Mutating a nanobody against a zinc-ribbon domain-containing protein

The target, a zinc-ribbon domain-containing protein from the Terrabacteria group: MQVCPVCGTEAKDEAKFCAECGASFAADEKRSTSEAIIAMAAEYEAAVRDNPGNTAARYDLGLARMYEHKWAKAAEQFQKVIELEPGFAHAHANLSVCHSRLGQPERAMDEIEQAIKLDPSKKRYRKVKRQLEGRTH

The starting nanobody and first baseline, numbered sequentially rather than by an antibody scheme: QVQLAESGGGLVQPGGSLRLSCSASGGWDDLDTMGWYRQAPGKQRELVASIFDDGRTFTNYADSVKGRFTISRDNVEKRVYLEMNNLKPEDTAVYYCNAFGRFSIYWGQGTQVTVSS

Folding the sequences together gives this model.
Amino acid sequence: MQVCPVCGTEAKDEAKFCAECGASFAADEKRSTSEAIIAMAAEYEAAVRDNPGNTAARYDLGLARMYEHKWAKAAEQFQKVIELEPGFAHAHANLSVCHSRLGQPERAMDEIEQAIKLDPSKKRYRKVKRQLEGRTH
Amino acid sequence: QVQLAESGGGLVQPGGSLRLSCSASGGWDDLDTMGWYRQAPGKQRELVASIFDDGRTFTNYADSVKGRFTISRDNVEKRVYLEMNNLKPEDTAVYYCNAFGRFSIYWGQGTQVTVSS
């Protein structure tokens, strides 16, 4: 028998979660980042296939593609997000990163400037622009 | 480094409600889309809901939970919630909070939700 560290409920030694409060008993279980990204990409691909106009699913698929280092495929998704929602500032910022990774610095600058125009208060966008300027001087 | 922690799971009867909470420490401002995934025994982890908020809110829901589950995000308290209503036995799973960060994708350890009479 083991005891839940959150609520004190007794559980079998082989239990992975507390039946009463849902707390995990796993202390050191780690998941591979690659396995997590593959699972996420598959789910978002299915959502986009089922509804091609789903902006949120396309945006999330673009994020998954970025973490897979599939920059061209990520750019494709962020471009579609922008076509559906032109005011989506963070999609422009992520597309800028993709263009930079693809060796397209002029397109990258255009997109990050658009993101800054849409949300001038976002520190993250100015950081991306500064990094891009460091590469193109 | 961001750490995600889920709470609010447990045992509930069919038709019942639960509210899952996910807290983030160590880097909230760098997080992009956050969300909830679930994994039933012997099945692949599947999307439940995701949320992005940059002044406008963008959400995505699995078809199986639309109208019953609501995702929300509190940037002041640095939490993401999943309000689950009209729970069904097929909602039984481990629920994982996740977040896209600047350099990593973050996952919580999970919280068990069991819908059983």

Every structure and outcome here is computed, with no binding measurement behind it.

1. Q: The binder's L31, in CDR1, only grazes target R124. How does L31I affect the predicted favourability of binding? A: It goes down, and the baseline stays. The mutant cannot be placed reliably on the target. So faint a contact does not explain this, though isoleucine, which branches close to the backbone, may disturb the loop's shape.

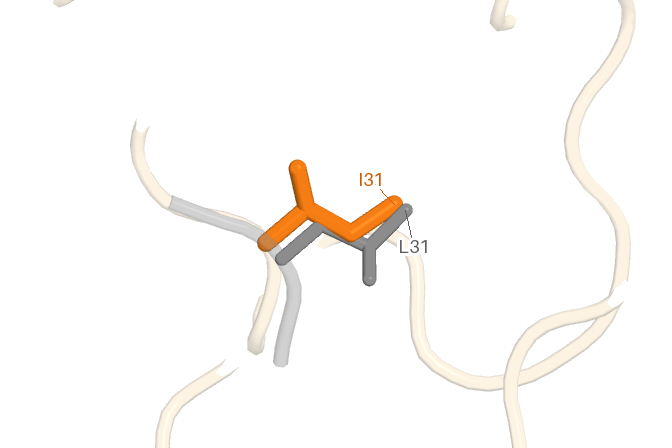
L31I, with no target residue near enough to draw; in the close-ups the old side chain is gray, the new one orange and the target blue. Each close-up shows one of several predicted models, with close polar atoms joined by dashes; some don't hold up in repeat predictions, and the text doesn't count them.

2. Q: In CDR3, F100 rests against target M40, L63 and Y67. Is F100P predicted to be better, worse or a tie? A: Far worse, and it is dropped. No dependable model of the complex emerges. Proline removes a large aromatic ring from a hydrophobic patch and also constrains the backbone, and either could be responsible.

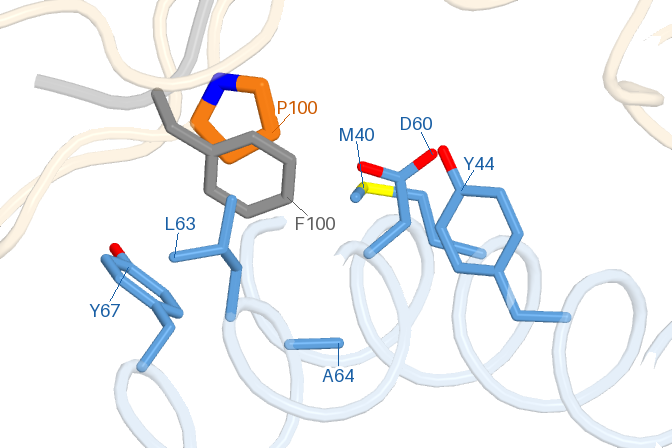
F100P with target M40, L63 and Y67.

3. Q: T33 in CDR1 touches and hydrogen-bonds to target D60, while F58 in CDR2 lies against target E85 and F88. Does T33L+F58M leave predicted binding increased, decreased or unchanged? A: Decreased, so neither mutation is kept. The candidate has no trustworthy placement. Leucine lacks a hydroxyl to offer D60, and methionine replaces a flat ring with a flexible chain, but their effects cannot be separated here.

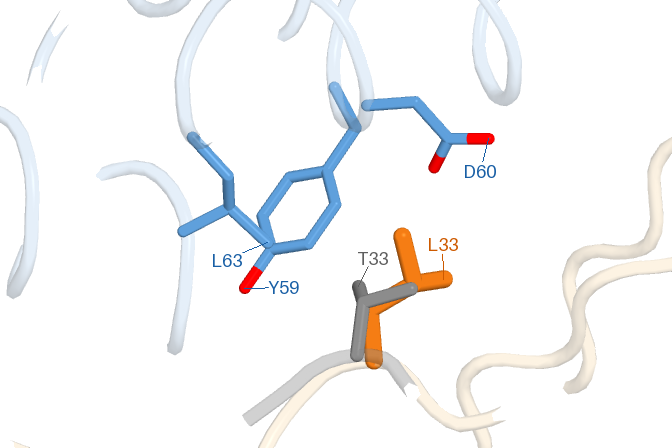
T33L with target Y59, D60 and L63.

4. Q: D54 in CDR2 brushes target H90, D119 and Y125. What does D54V do to the computed favourability of binding? A: It is essentially unaffected, and the baseline stands. Valine only skims target H90 and K122. Elsewhere, the binder's F58 trades target E85 for A56 and Y59, its N60 loses a hydrogen bond to target N54, and its I105 leaves target M40. Swapping one marginal contact for another apparently matters little.

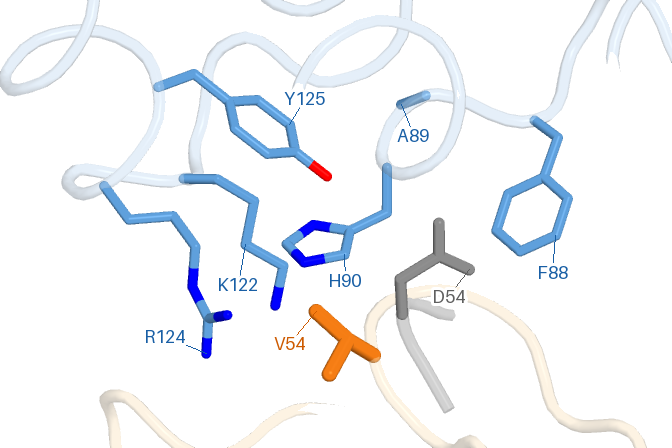
D54V with target H90, K122 and Y125.

5. Q: In CDR1, the backbone of D30 hydrogen-bonds to target R124, and T33 hydrogen-bonds to and touches target D60. Which prediction fits D30A+T33S: better, worse or tie? A: Better, and it becomes the baseline. A30 keeps the backbone bond, which needs no particular side chain. S33 keeps a hydroxyl bonded to D60 and touches target Y59, while the binder's D54 settles against target F88 and A89, bonding to the backbone of A89. Smaller side chains may let the loops seat more closely, but neither mutation can be credited alone.

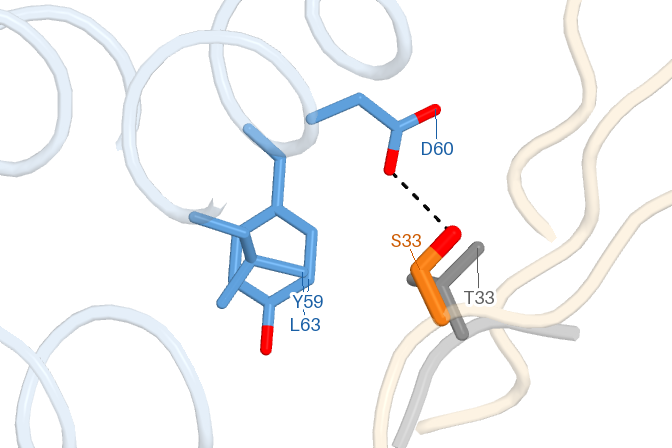
T33S with target Y59, D60 and L63.

6. Q: F52 in CDR2 sits against target Y59, F88 and H90. With F52I, is modelled binding increased, decreased or unchanged? A: Increased, and F52I joins the baseline. Isoleucine keeps Y59 and F88, gives up H90 and reaches target A56. The binder's D54 is also no longer close to the like-charged target D119. A compact, branched hydrophobe probably fits among these aromatic rings more comfortably than another ring does.

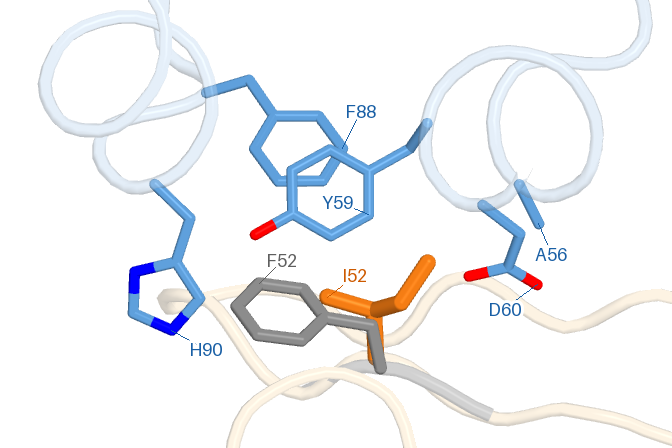
F52I with target A56, Y59, F88 and H90.

7. Q: The binder's D54 now contacts target F88, A89 and H90, hydrogen-bonding to the backbone at A89 and H90 and to the H90 side chain. How does the predicted favourability of binding respond to D54S? A: It goes up, and D54S is carried forward. The binder shifts on the target. Serine keeps the bonds to the target backbone and still touches F88 and H90, and the backbone of binder D53 gains a hydrogen bond to H90. The gain may come from this reseating more than from lost charge, since neutral valine did not help on an earlier baseline.

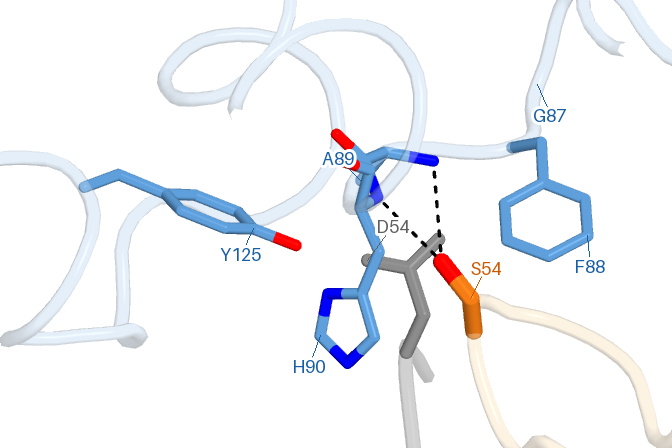
D54S with target F88, A89 and H90.

8. Q: S104 in CDR3 hydrogen-bonds through its backbone to target Y67. Should S104R be tagged better, worse or tie in the prediction? A: Tie, so serine stays. Arginine bonds to the backbone of target G22 in place of the Y67 link, and the binder's L47 loses its backbone bond to target E43. The gains and losses may roughly cancel.

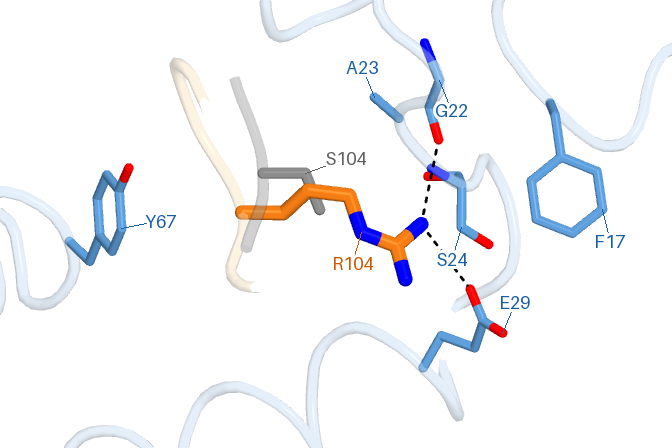
S104R with target G22 and Y67.

9. Q: S33 in CDR1 hydrogen-bonds to target D60. Is the computed effect of S33H on binding an increase, a decrease or no change? A: A large decrease, and the baseline is retained. The binder finds no credible position on the target. Histidine can form hydrogen bonds too, but its ring is probably too bulky for a site that accommodates serine and threonine.

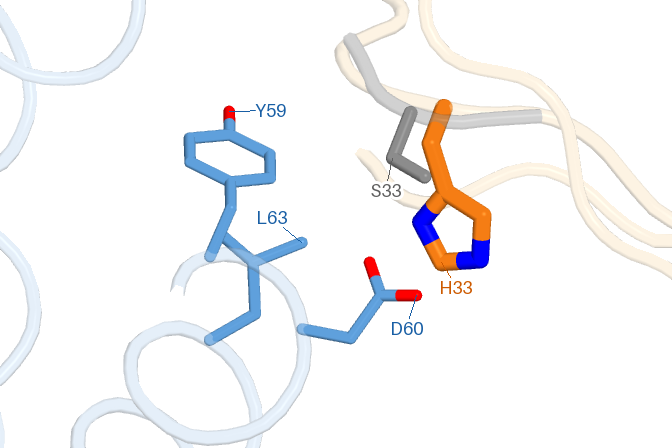
S33H with target Y59, D60 and L63.

10. Q: Arginine could pair with the acidic target D60, the hydrogen-bond partner of binder S33. How does S33R affect the expected favourability of binding? A: It drops sharply, so S33 remains. Again the complex cannot be modelled with confidence. A complementary charge is probably no help without room for it: every candidate with a residue larger than threonine here has fared worse, although leucine came with a second mutation.

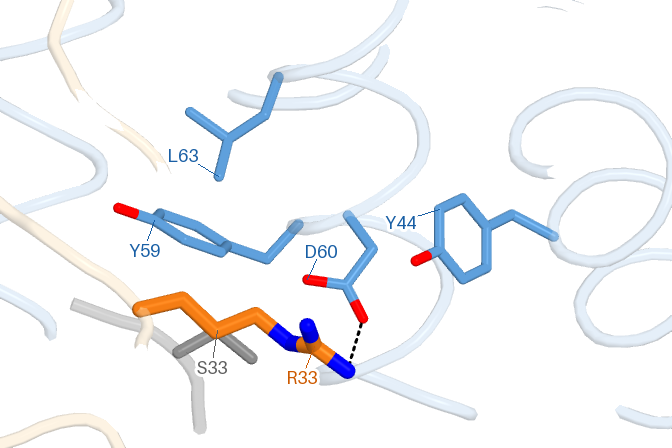
S33R with target Y44, Y59, D60 and L63.

11. Q: D32 in CDR1 touches target Y59 and L63, hydrogen-bonds to Y59 and forms a salt bridge with target R124. Y106 in CDR3 hydrogen-bonds to the backbone of target C21. Is D32Y+Y106F predicted to be better, worse or a tie? A: Far worse, and both are discarded. Y32 spreads over target Y59, L63, H90, N94 and R124, F106 meets target P5, V6 and R31, and the binder's N-terminus makes new contacts. Yet the salt bridge and both hydrogen bonds are gone. The added surface contact apparently cannot replace them, though each mutation's share is unknown.

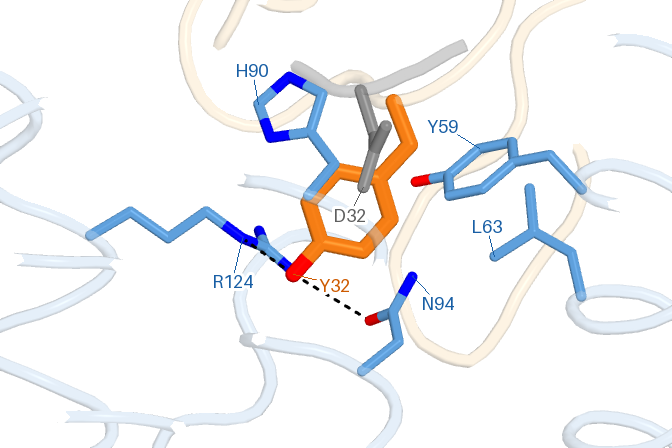
D32Y with target Y59, L63, H90, N94 and R124.

12. Q: S50 in CDR2 also hydrogen-bonds to target D60. Does S50R increase modelled binding, decrease it or leave it unchanged? A: Roughly unchanged, and serine is kept. Arginine forms a salt bridge with D60, and the binder's Q1 touches target F17. Position 50 seems to have the room that 33 lacks, but the cost of stripping water from a charged group may offset the new pairing.

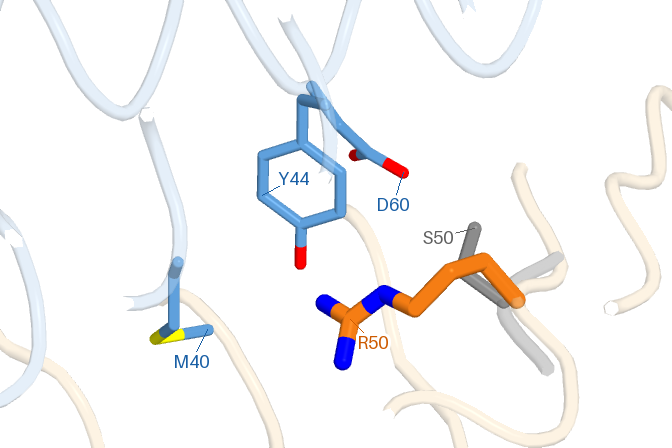
S50R with target M40, Y44 and D60.

13. Q: What happens to the predicted favourability of binding with S104M, at the CDR3 residue whose backbone bonds to target Y67? A: It hardly moves, and the baseline holds. Methionine preserves that bond, and the neighbouring binder residue F103 touches target P5. Because the bond comes from the backbone, the side chain probably has little say.

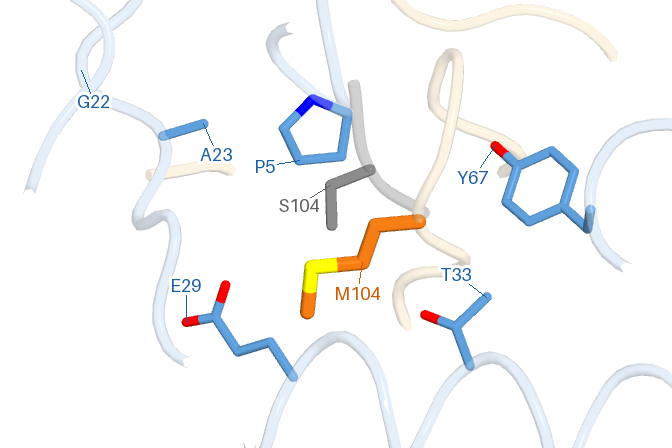
S104M with target P5, T33 and Y67.

14. Q: S54 in CDR2 lies against target F88 and H90 and hydrogen-bonds to the backbone of target A89 and H90. Is the prediction for S54K better, worse or tie? A: Tie, so S54 stays. The binder shifts, and lysine still touches F88 and H90 but loses those bonds. The links from binder D32 to target R124 and binder D53 to target H90 also go, while binder R56 and V94 reach target F88 and F17, respectively. The new contacts may compensate, which suggests that serine's bonds are not indispensable.

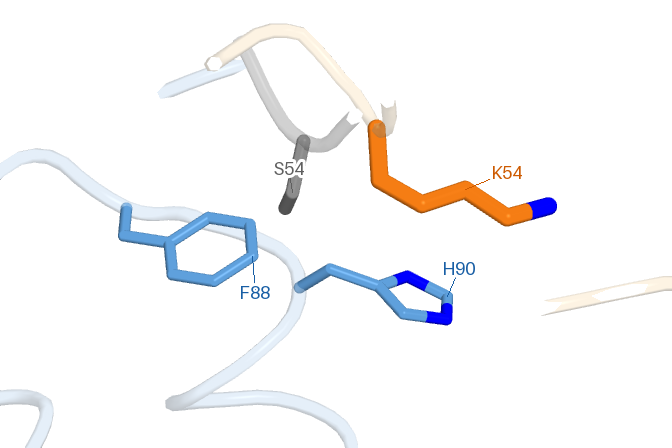
S54K with target F88 and H90, the old binder superimposed on the new pose.

15. Q: S104G removes the side chain from the CDR3 residue that bonds through its backbone to target Y67. Is computed binding increased, decreased or unchanged? A: About unchanged, and it is not adopted. Glycine loses the bond and makes only faint contact with target T33 and Y67. With arginine, methionine and glycine all matching serine, neither this side chain nor its backbone bond seems to contribute much.

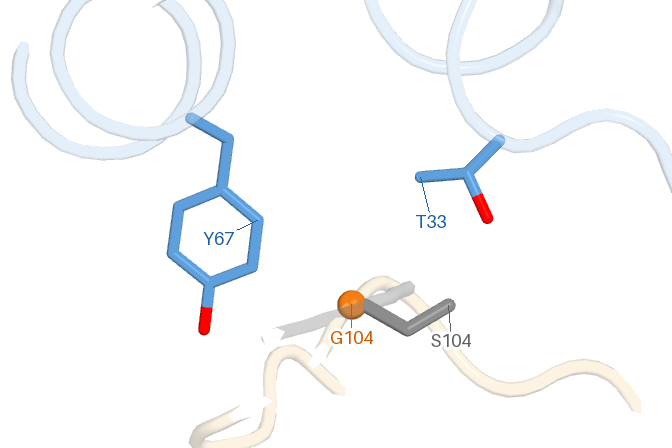
S104G with target T33 and Y67, the old binder superimposed on the new pose.

16. Q: F58 in CDR2 covers target T55, A56, E85 and F88, and I105 in CDR3 nestles against target I37, M40 and Y67. How does F58K+I105W affect the predicted favourability of binding? A: It goes down, and the baseline stays. The binder shifts: K58 forms a salt bridge with E85 but leaves T55 and A56, and W105 additionally reaches target L63. Meanwhile binder R56 loses its own bridge to E85, and binder F100 loses target M40. The newcomers may be displacing useful contacts, though neither can be blamed alone.

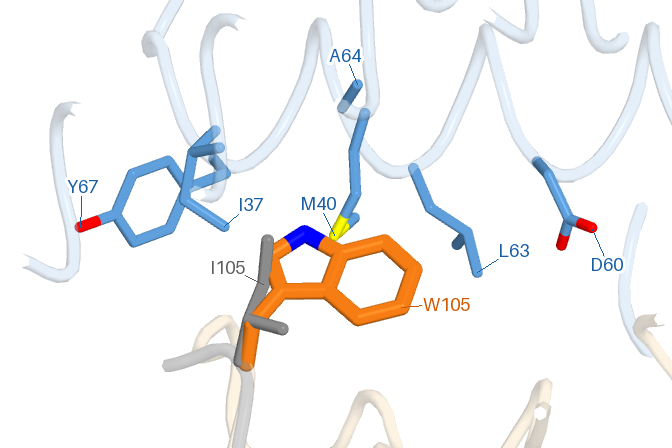
I105W with target I37, M40, L63 and Y67, the old binder superimposed on the new pose.

The best design is candidate 7, which carries D30A+T33S+F52I+D54S. It is predicted to bind far better than the starting nanobody, and its interface is modelled with confidence.

Its sequence: QVQLAESGGGLVQPGGSLRLSCSASGGWDALDSMGWYRQAPGKQRELVASIIDSGRTFTNYADSVKGRFTISRDNVEKRVYLEMNNLKPEDTAVYYCNAFGRFSIYWGQGTQVTVSS

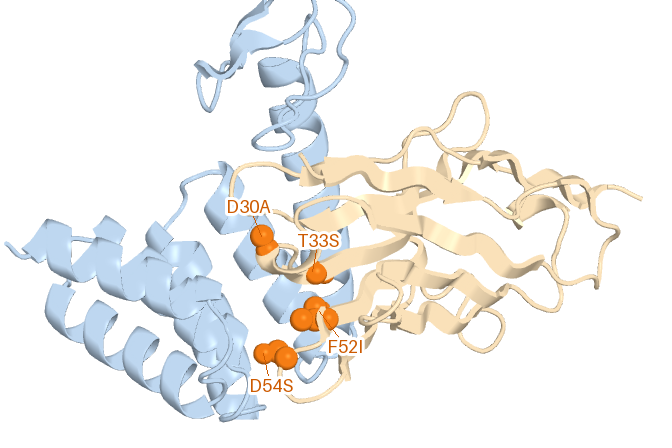
The final complex, with the target pale blue, the binder pale orange and the side chains that differ from the start as orange spheres.

What does this target want from a binder? The predictions favor hydrophobic side chains over two patches. Binder F100 and I105 cover the helical surface formed by target I37, M40, L63 and Y67, with framework Y37 and W107 also meeting M40. Binder I52 and F58 cover the area around target A56 and F88, and at 52 isoleucine is preferred to phenylalanine.

For the polar contacts, the predictions favor a small hydroxyl-bearing residue at binder position 33, facing target D60, and accept serine or arginine at 50. Binder D32 and R56 pair with target R124 and E85 and are best kept, though neither was mutated alone. At binder position 54, beside target F88 and H90, serine is preferred to aspartate and lysine does about as well, while 104 accepts every residue tried.

The predictions argue against bulk at binder position 33, proline at 100 and isoleucine at 31, and against the pairs T33L+F58M, D32Y+Y106F and F58K+I105W. On this surface they reward a close fit, and a larger side chain or a new salt bridge is no assurance of a gain.